# A minibinder against a TetR-type protein

The target was an HTH tetR-type domain-containing protein from Microbacteriaceae.

Target sequence: MDLFLERGFDDVTVGDIAHAAGVTERTFFRYFADKREVLFVDQAAYQAYFLDALAVSTATTPMALIEDALRGGAEFFPEERRLWSRTRQQIIDSSPGLLERESLKRASLTNALGAALTVRGTAAIAAALAAQTGTAVFYIAYGAWTTQLETRTFIELLDATIDEFRTLLA

Starting binder: SLSIKEMKRILKSLLAWIFILVLMIKRSSSSKDDSEEERERKRREIRKLRRVIRKIERAADELEEEEEQ

Predicted starting complex, target first:
Amino acid sequence: MDLFLERGFDDVTVGDIAHAAGVTERTFFRYFADKREVLFVDQAAYQAYFLDALAVSTATTPMALIEDALRGGAEFFPEERRLWSRTRQQIIDSSPGLLERESLKRASLTNALGAALTVRGTAAIAAALAAQTGTAVFYIAYGAWTTQLETRTFIELLDATIDEFRTLLA
Amino acid sequence: SLSIKEMKRILKSLLAWIFILVLMIKRSSSSKDDSEEERERKRREIRKLRRVIRKIERAADELEEEEEQ
């Protein structure tokens, strides 16, 4: 990765972003509350892909409900988004502060999935386990999907990761 | 058919991507290994991306006007 990433996104100011883009800082702040929001746009919309799929699922077990939620979330990552996702993740991986925010974003999704399972009648411990497991499976597939030479679609990798998890429990 | 709220989210996501691309291109253009031809190509790419940003700004303004009606 380039020397640009070694200096890190942390050294970049809103002024640098605005200047590079040919806009004012006022224009930047019309759309983003801070520079980090550029990397974390639409958290609620992102979670909705998972939660909407869970809400309409006819599955009867917590893990089957979570698997349907994960397939809904996978629609956020069509092939057209692979390059952006890879670039975004490289920037995040280069900065401890951005890694912290990514971890909070993932924890927030886990909590939302657990809460949704509880609404569907899943007991607290089972809901927490299913949500934690689902999030881990999802982001392992995401990590594979964003690696350089990977050619499989996100949904293909997600299904393979779910199968790996089932094998591990056998 | 997309709602006004969804169209605004799409425009914001496109801006985020374009801001990062322009920043990466601009910071890479300081490399002494680049030929003048490569530097000029990068400047053309930045100008194209800046024009796209302006189109997105106009589209966002139009959506705000529609929402206010």

Every structure and outcome here was predicted by computer, and none was measured in a laboratory.

## The binder's helices against target F32 and A21

The first mutant combined K12V and F19P. Binder K12 had hydrogen-bonded to the backbone of target Y31, touched F32 and V41, and formed a salt bridge with E37. Binder F19 had nestled among target I17, A21, F28 and F32. This mutant was predicted to bind far less tightly than the starting design, and no reliable placement emerged. Valine cannot form a salt bridge, and proline disrupts helices, so either swap could have been responsible.

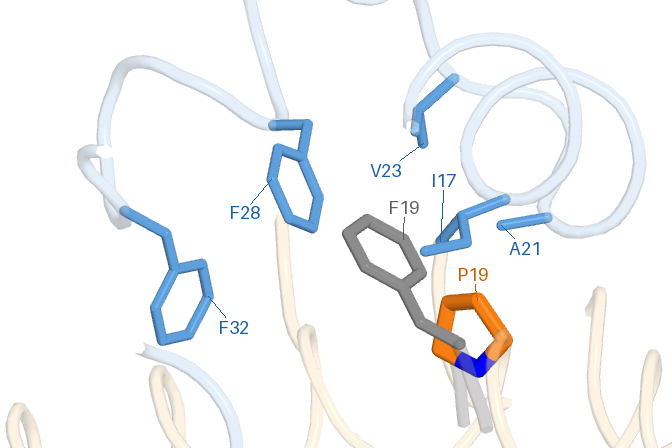
F19P beside target I17, A21, F28 and F32, with the old side chain gray, the new one orange and target residues blue. Dashes in these pictures mark polar contacts in a single prediction; the text follows the consensus of the predictions, so the two can differ.

Next came L23V and R50Q. Binder L23 had rested on target F4, V12, I17 and A20, while binder R50 had hydrogen-bonded to the backbone of target H19 and A20 and touched A21 and G22. Following these swaps, the complex showed improved predicted binding, and the mutant became the working design. The valine kept target F4, V12 and I17, and the glutamine kept the A20 hydrogen bond and A21 contact. Binder V22 also reached target A21, and binder R27 reached target V12. Shorter side chains may have let the helices settle closer.

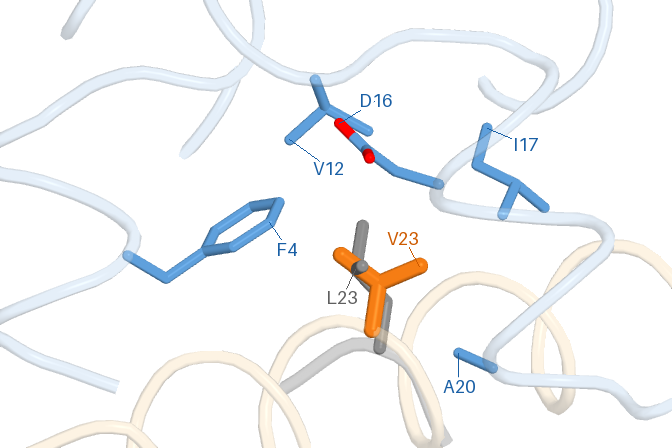
L23V with target F4, V12, I17 and A20.

R9V, V22I and I53V were tried together. Binder R9 had touched target A45, binder V22 had covered target A20 and A21, and binder I53 had met target A21. Predicted binding strength seemed far lower than for the working design. Positions 9 and 22 kept their partners, but the valine at 53 only grazed the target. Binder K12 lost its salt bridge, and binder V23 and M24 left target F4, suggesting a shift along the whole helix.

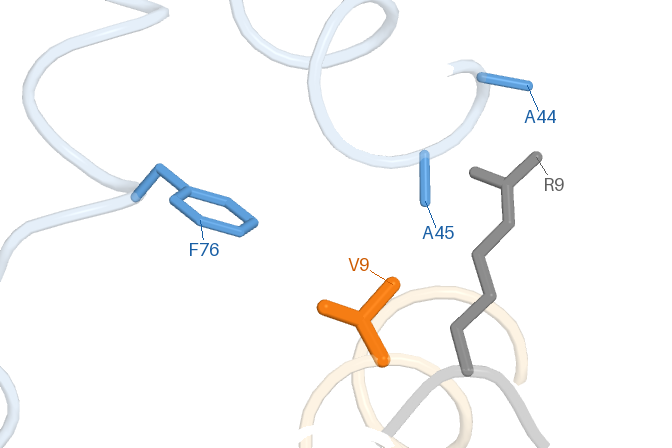
R9V near target A44, A45 and F76.

Another mutant paired R27Q with Q50E. Binder R27 had touched target V12 and formed a salt bridge with D16, while binder Q50 had hydrogen-bonded to the target's A20 backbone. These swaps severely undermined the predicted interaction, leaving no dependable arrangement. Glutamate lacks glutamine's hydrogen-bond donor and may have been repelled by the backbone carbonyl, although its effect was not separated from that of R27Q.

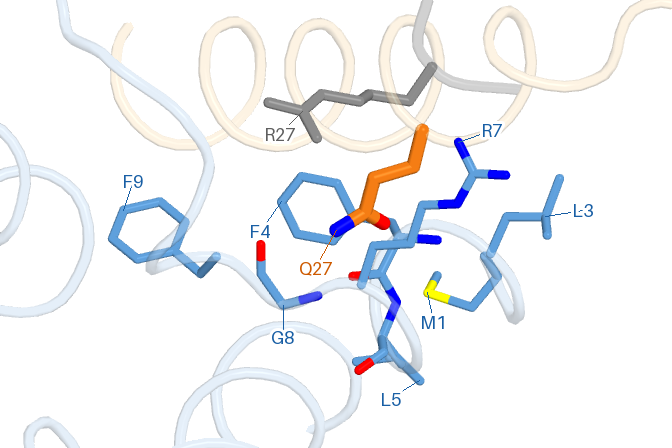
R27Q, laid onto the earlier design's pose, near target F4, R7 and G8.

## The surfaces around target W84 and Y31

W17R and L21F changed positions one helical turn apart. Binder W17 had leaned on target W84, and binder L21 had made no consistent contact. After the swaps, predicted affinity was higher, and both entered the working design. The new phenylalanine lay against target L83, W84 and T87, while the arginine retained W84 despite approaching the like charge of target R81. Binder V23 also gained target D16 and A20. The added aromatic packing was a plausible source of the gain.

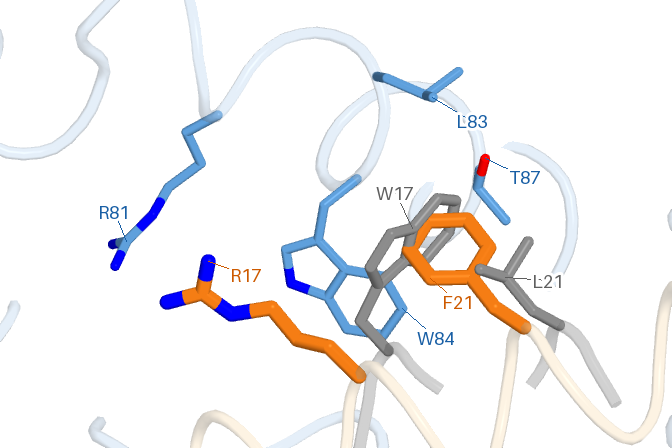
W17R and L21F with target R81, L83, W84 and T87.

A16G, S29L and E57I followed. Binder A16 had touched target F32 and V38, binder S29 had no stable partner, and binder E57 had only brushed target V23, T27 and Y31. With these swaps, predicted binding improved, and all three were carried forward. The isoleucine packed against target Y31, the glycine only skimmed F32 and V38, and the leucine stayed clear of the target. A hydrophobic side chain probably suited the tyrosine ring better than glutamate, though the glycine may also have helped by making room.

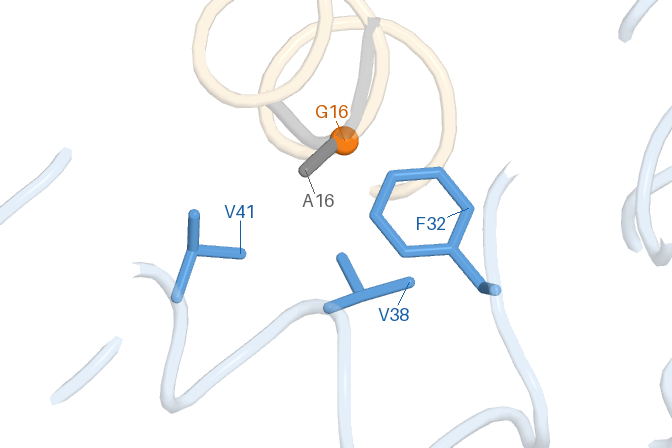
A16G facing target F32, V38 and V41.

## The patch around target V12 and A20

V23Y was combined with K42H. Binder V23 had sat among target V12, D16, I17 and A20, whereas binder K42 had no regular contact. The mutant was expected to bind far less tightly than the working design. The tyrosine touched only target F4 and V12, and the histidine found no partner. Binder I20, V22 and R27 each lost a contact, as though the ring had pushed the helix outward.

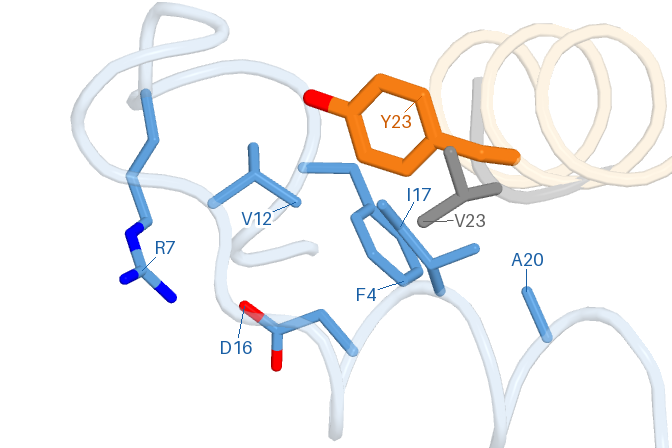
V23Y among target F4, V12, D16, I17 and A20.

V23Y was also paired with K32Q, replacing the same valine and a binder loop lysine that had no lasting target contact. Following these swaps, the complex showed impaired predicted binding. The tyrosine retained target V12, D16 and A20 but missed I17, and the glutamine remained unengaged. Binder I20 again lost target F9, and binder R27 lost target V12. Two losses with different companion swaps implicated the tyrosine.

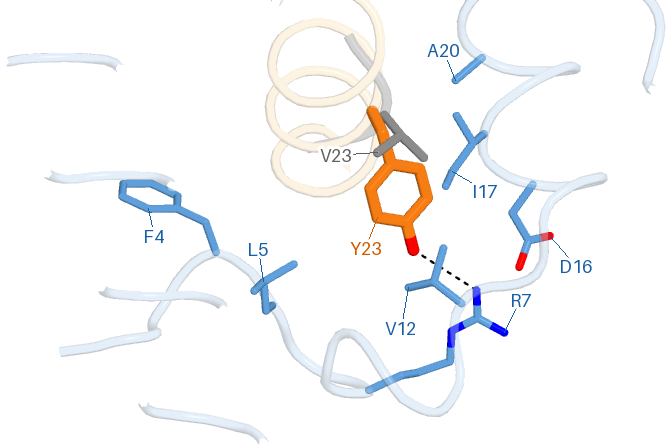
V23Y with target V12, D16, I17 and A20.

R9T and V23W came next. Binder R9 had by now formed a salt bridge with target D42, and binder V23 still had its four partners. Binding strength seemed lower in the prediction than for the working design. Threonine touched target D42 without the charge pairing, and tryptophan kept only target V12. This again suggested too little room for a ring, although the lost salt bridge could have contributed.

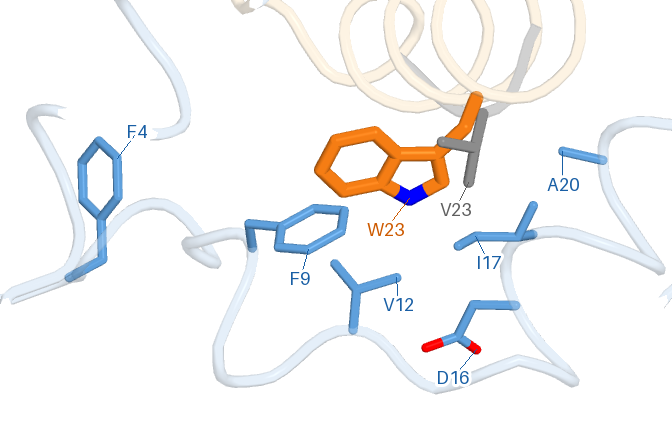
V23W beside target F4, V12, I17 and A20.

R17W restored the original tryptophan, alongside V22L. Binder R17 had lain against target W84 near R81, and binder V22 against target A20 and A21. Due to these swaps, the modelled interaction was greatly undermined. Tryptophan touched target L83 and W84, and leucine kept both alanines, but binder V23 lost target D16 and A20. The extra bulk may have lifted the helix, though these contacts did not fully explain so large a drop.

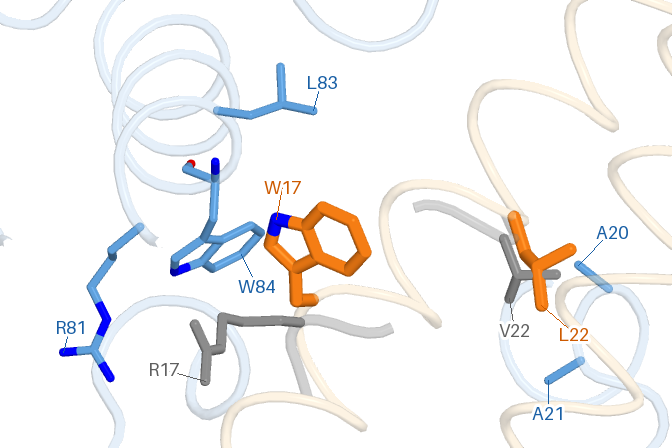
R17W and V22L with target A20, A21, R81, L83 and W84.

## Target Y31 and F32, and the rim near F4

One mutant carried K12R, S31T and K32Q. Binder K12 had engaged the target's Y31 backbone, F32 and E37. In the binder's loop, S31 had grazed target L3 and K32 had no steady partner. After the swaps, predicted affinity was about the same, so the working design was retained. Arginine reproduced all the lysine's interactions, probably because it is also long and positive. The threonine met target E6, and the glutamine brushed target F4.

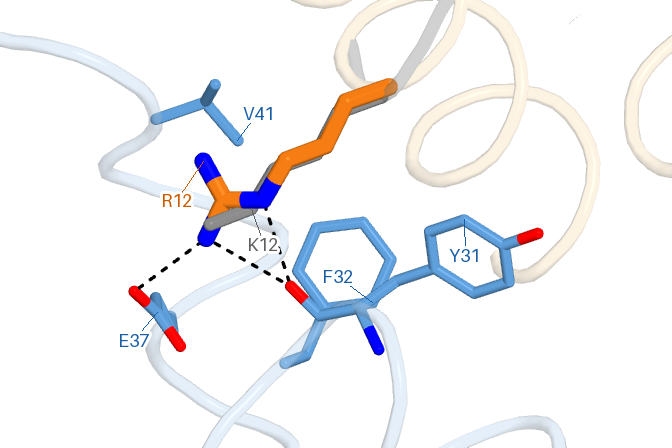
K12R with target Y31, F32 and E37.

L15W and F19M altered two hydrophobic positions. Binder L15 had rested on target Y31 and F32, and binder F19 on target I17, A21, V23, F28 and F32. With these swaps, predicted binding weakened sharply. Tryptophan kept both partners, while methionine traded target V23 for V38. Binder I57 and D61 gained contacts, but binder I20, V22 and V23 each lost one. Shape probably mattered here beyond hydrophobicity alone.

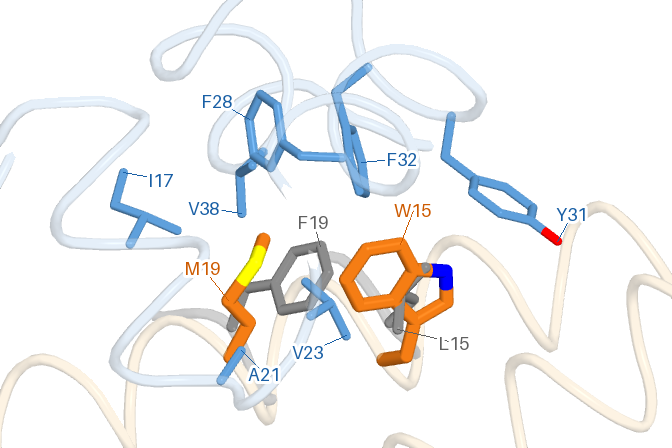
F19M and L15W among target I17, F28, Y31 and F32.

R27L was tested with A60M. Binder R27 had touched target V12 and the similarly charged R7, and binder A60 had touched target Y31. This mutant was predicted to bind about as tightly as the working design and was not adopted. Leucine moved to target F4, methionine stayed on Y31, and binder V23 lost target V12. Any relief of charge repulsion may have been offset by lost packing.

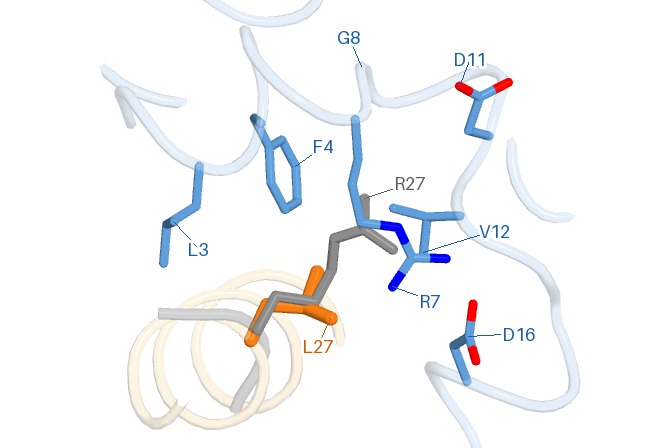
R27L near target F4, R7 and V12.

K12S and I53L replaced the binder lysine linked to target Y31, F32 and E37 and the isoleucine resting on target A21. Following the swaps, the complex showed badly impaired predicted binding. Serine made neither the hydrogen bond nor the salt bridge, and leucine scarcely reached target A21 and V23. Both losses probably mattered, as earlier mutants with valine at either position had also fared poorly.

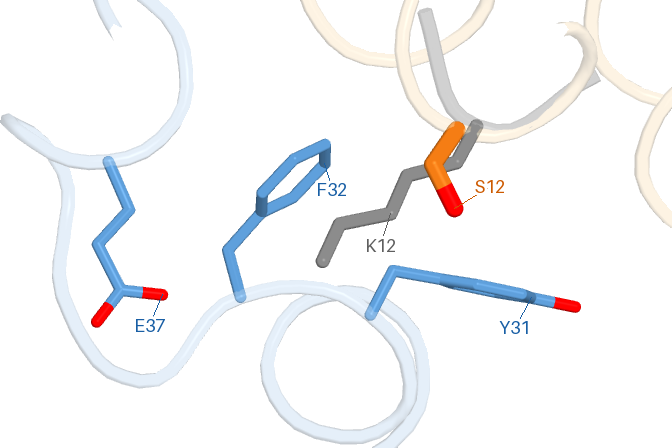
K12S facing target Y31, F32 and E37.

L15V, G16K and S30D were made together. Binder L15 had packed against target Y31 and F32, binder G16 had skimmed target F32 and V38, and binder S30 had brushed target R7. Computed binding strength seemed far lower than for the working design, and no trustworthy complex was obtained. Lysine probably crowded a space that had accommodated alanine and glycine, while valine may have weakened the packing beside it.

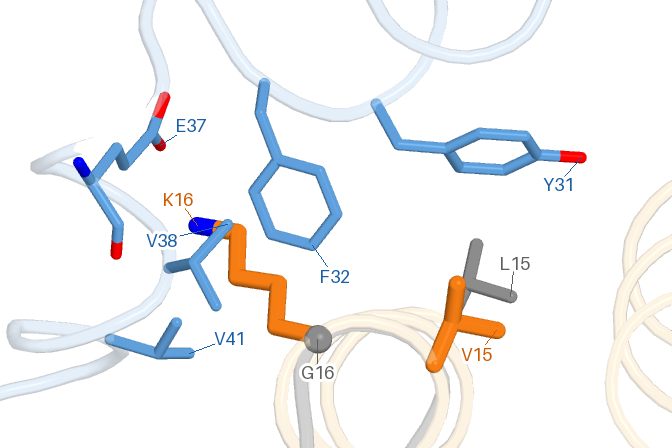
G16K and L15V, laid onto the earlier design's pose, near target Y31, F32 and V38.

## The face at target L83, W84 and T87

R17P, F21M and K26A were combined. Binder R17 had touched target W84, binder F21 had covered target L83, W84 and T87, and binder K26 had met target A20. Due to these swaps, the predicted interaction was undermined. Proline still touched W84, but methionine made no persistent contact and alanine hardly reached A20. Binder R9 also lost its salt bridge. Losing the aromatic ring and straining the helix were both plausible causes.

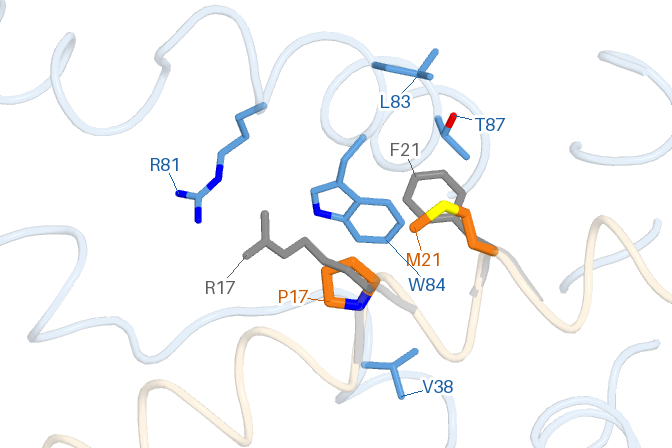
R17P and F21M near target L83, W84 and T87.

## What this target wants

The best design carried A16G, W17R, L21F, L23V, S29L, R50Q and E57I. It was predicted to bind far better than the start, with a confidently modelled interface.

Final binder: SLSIKEMKRILKSLLGRIFIFVVMIKRSLSSKDDSEEERERKRREIRKLQRVIRKIIRAADELEEEEEQ

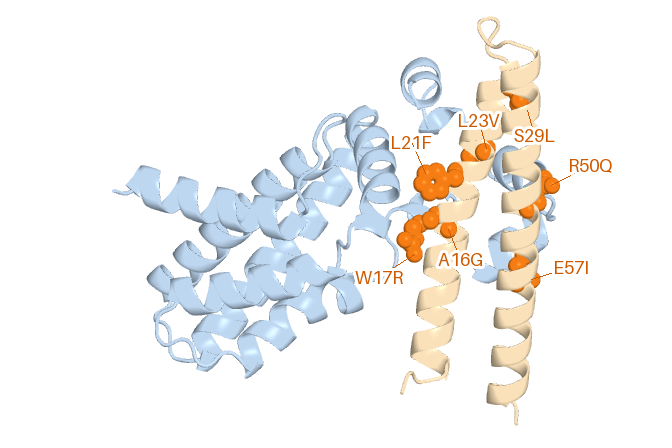
The whole final complex, with the target pale blue, the binder pale orange and side chains that differ from the start as orange spheres.

The predictions favored a hydrophobic face on the binder's first helix: L15 against target Y31 and F32, F19 among target I17, F28 and F32, and F21 across target L83, W84 and T87. Binder I20 and M24 extended this face but were never varied. Small residues suited the close approaches, with glycine or alanine at 16 and valine at 22 and 23.

At the edges, the predictions favored lysine or arginine at binder position 12 for target E37 and the Y31 backbone, and arginine at 9 for target D42. On the second helix, they favored a hydrogen-bond donor such as glutamine at 50 and isoleucines at 53 and 57, with binder D61 pairing with target R30.

They argued against large rings at binder position 23, bulk at 16 or 22, short side chains at 12, glutamate at 50 and proline within the first helix. Because swaps always came in groups, these preferences remained inferences, best supported where several mutants agreed.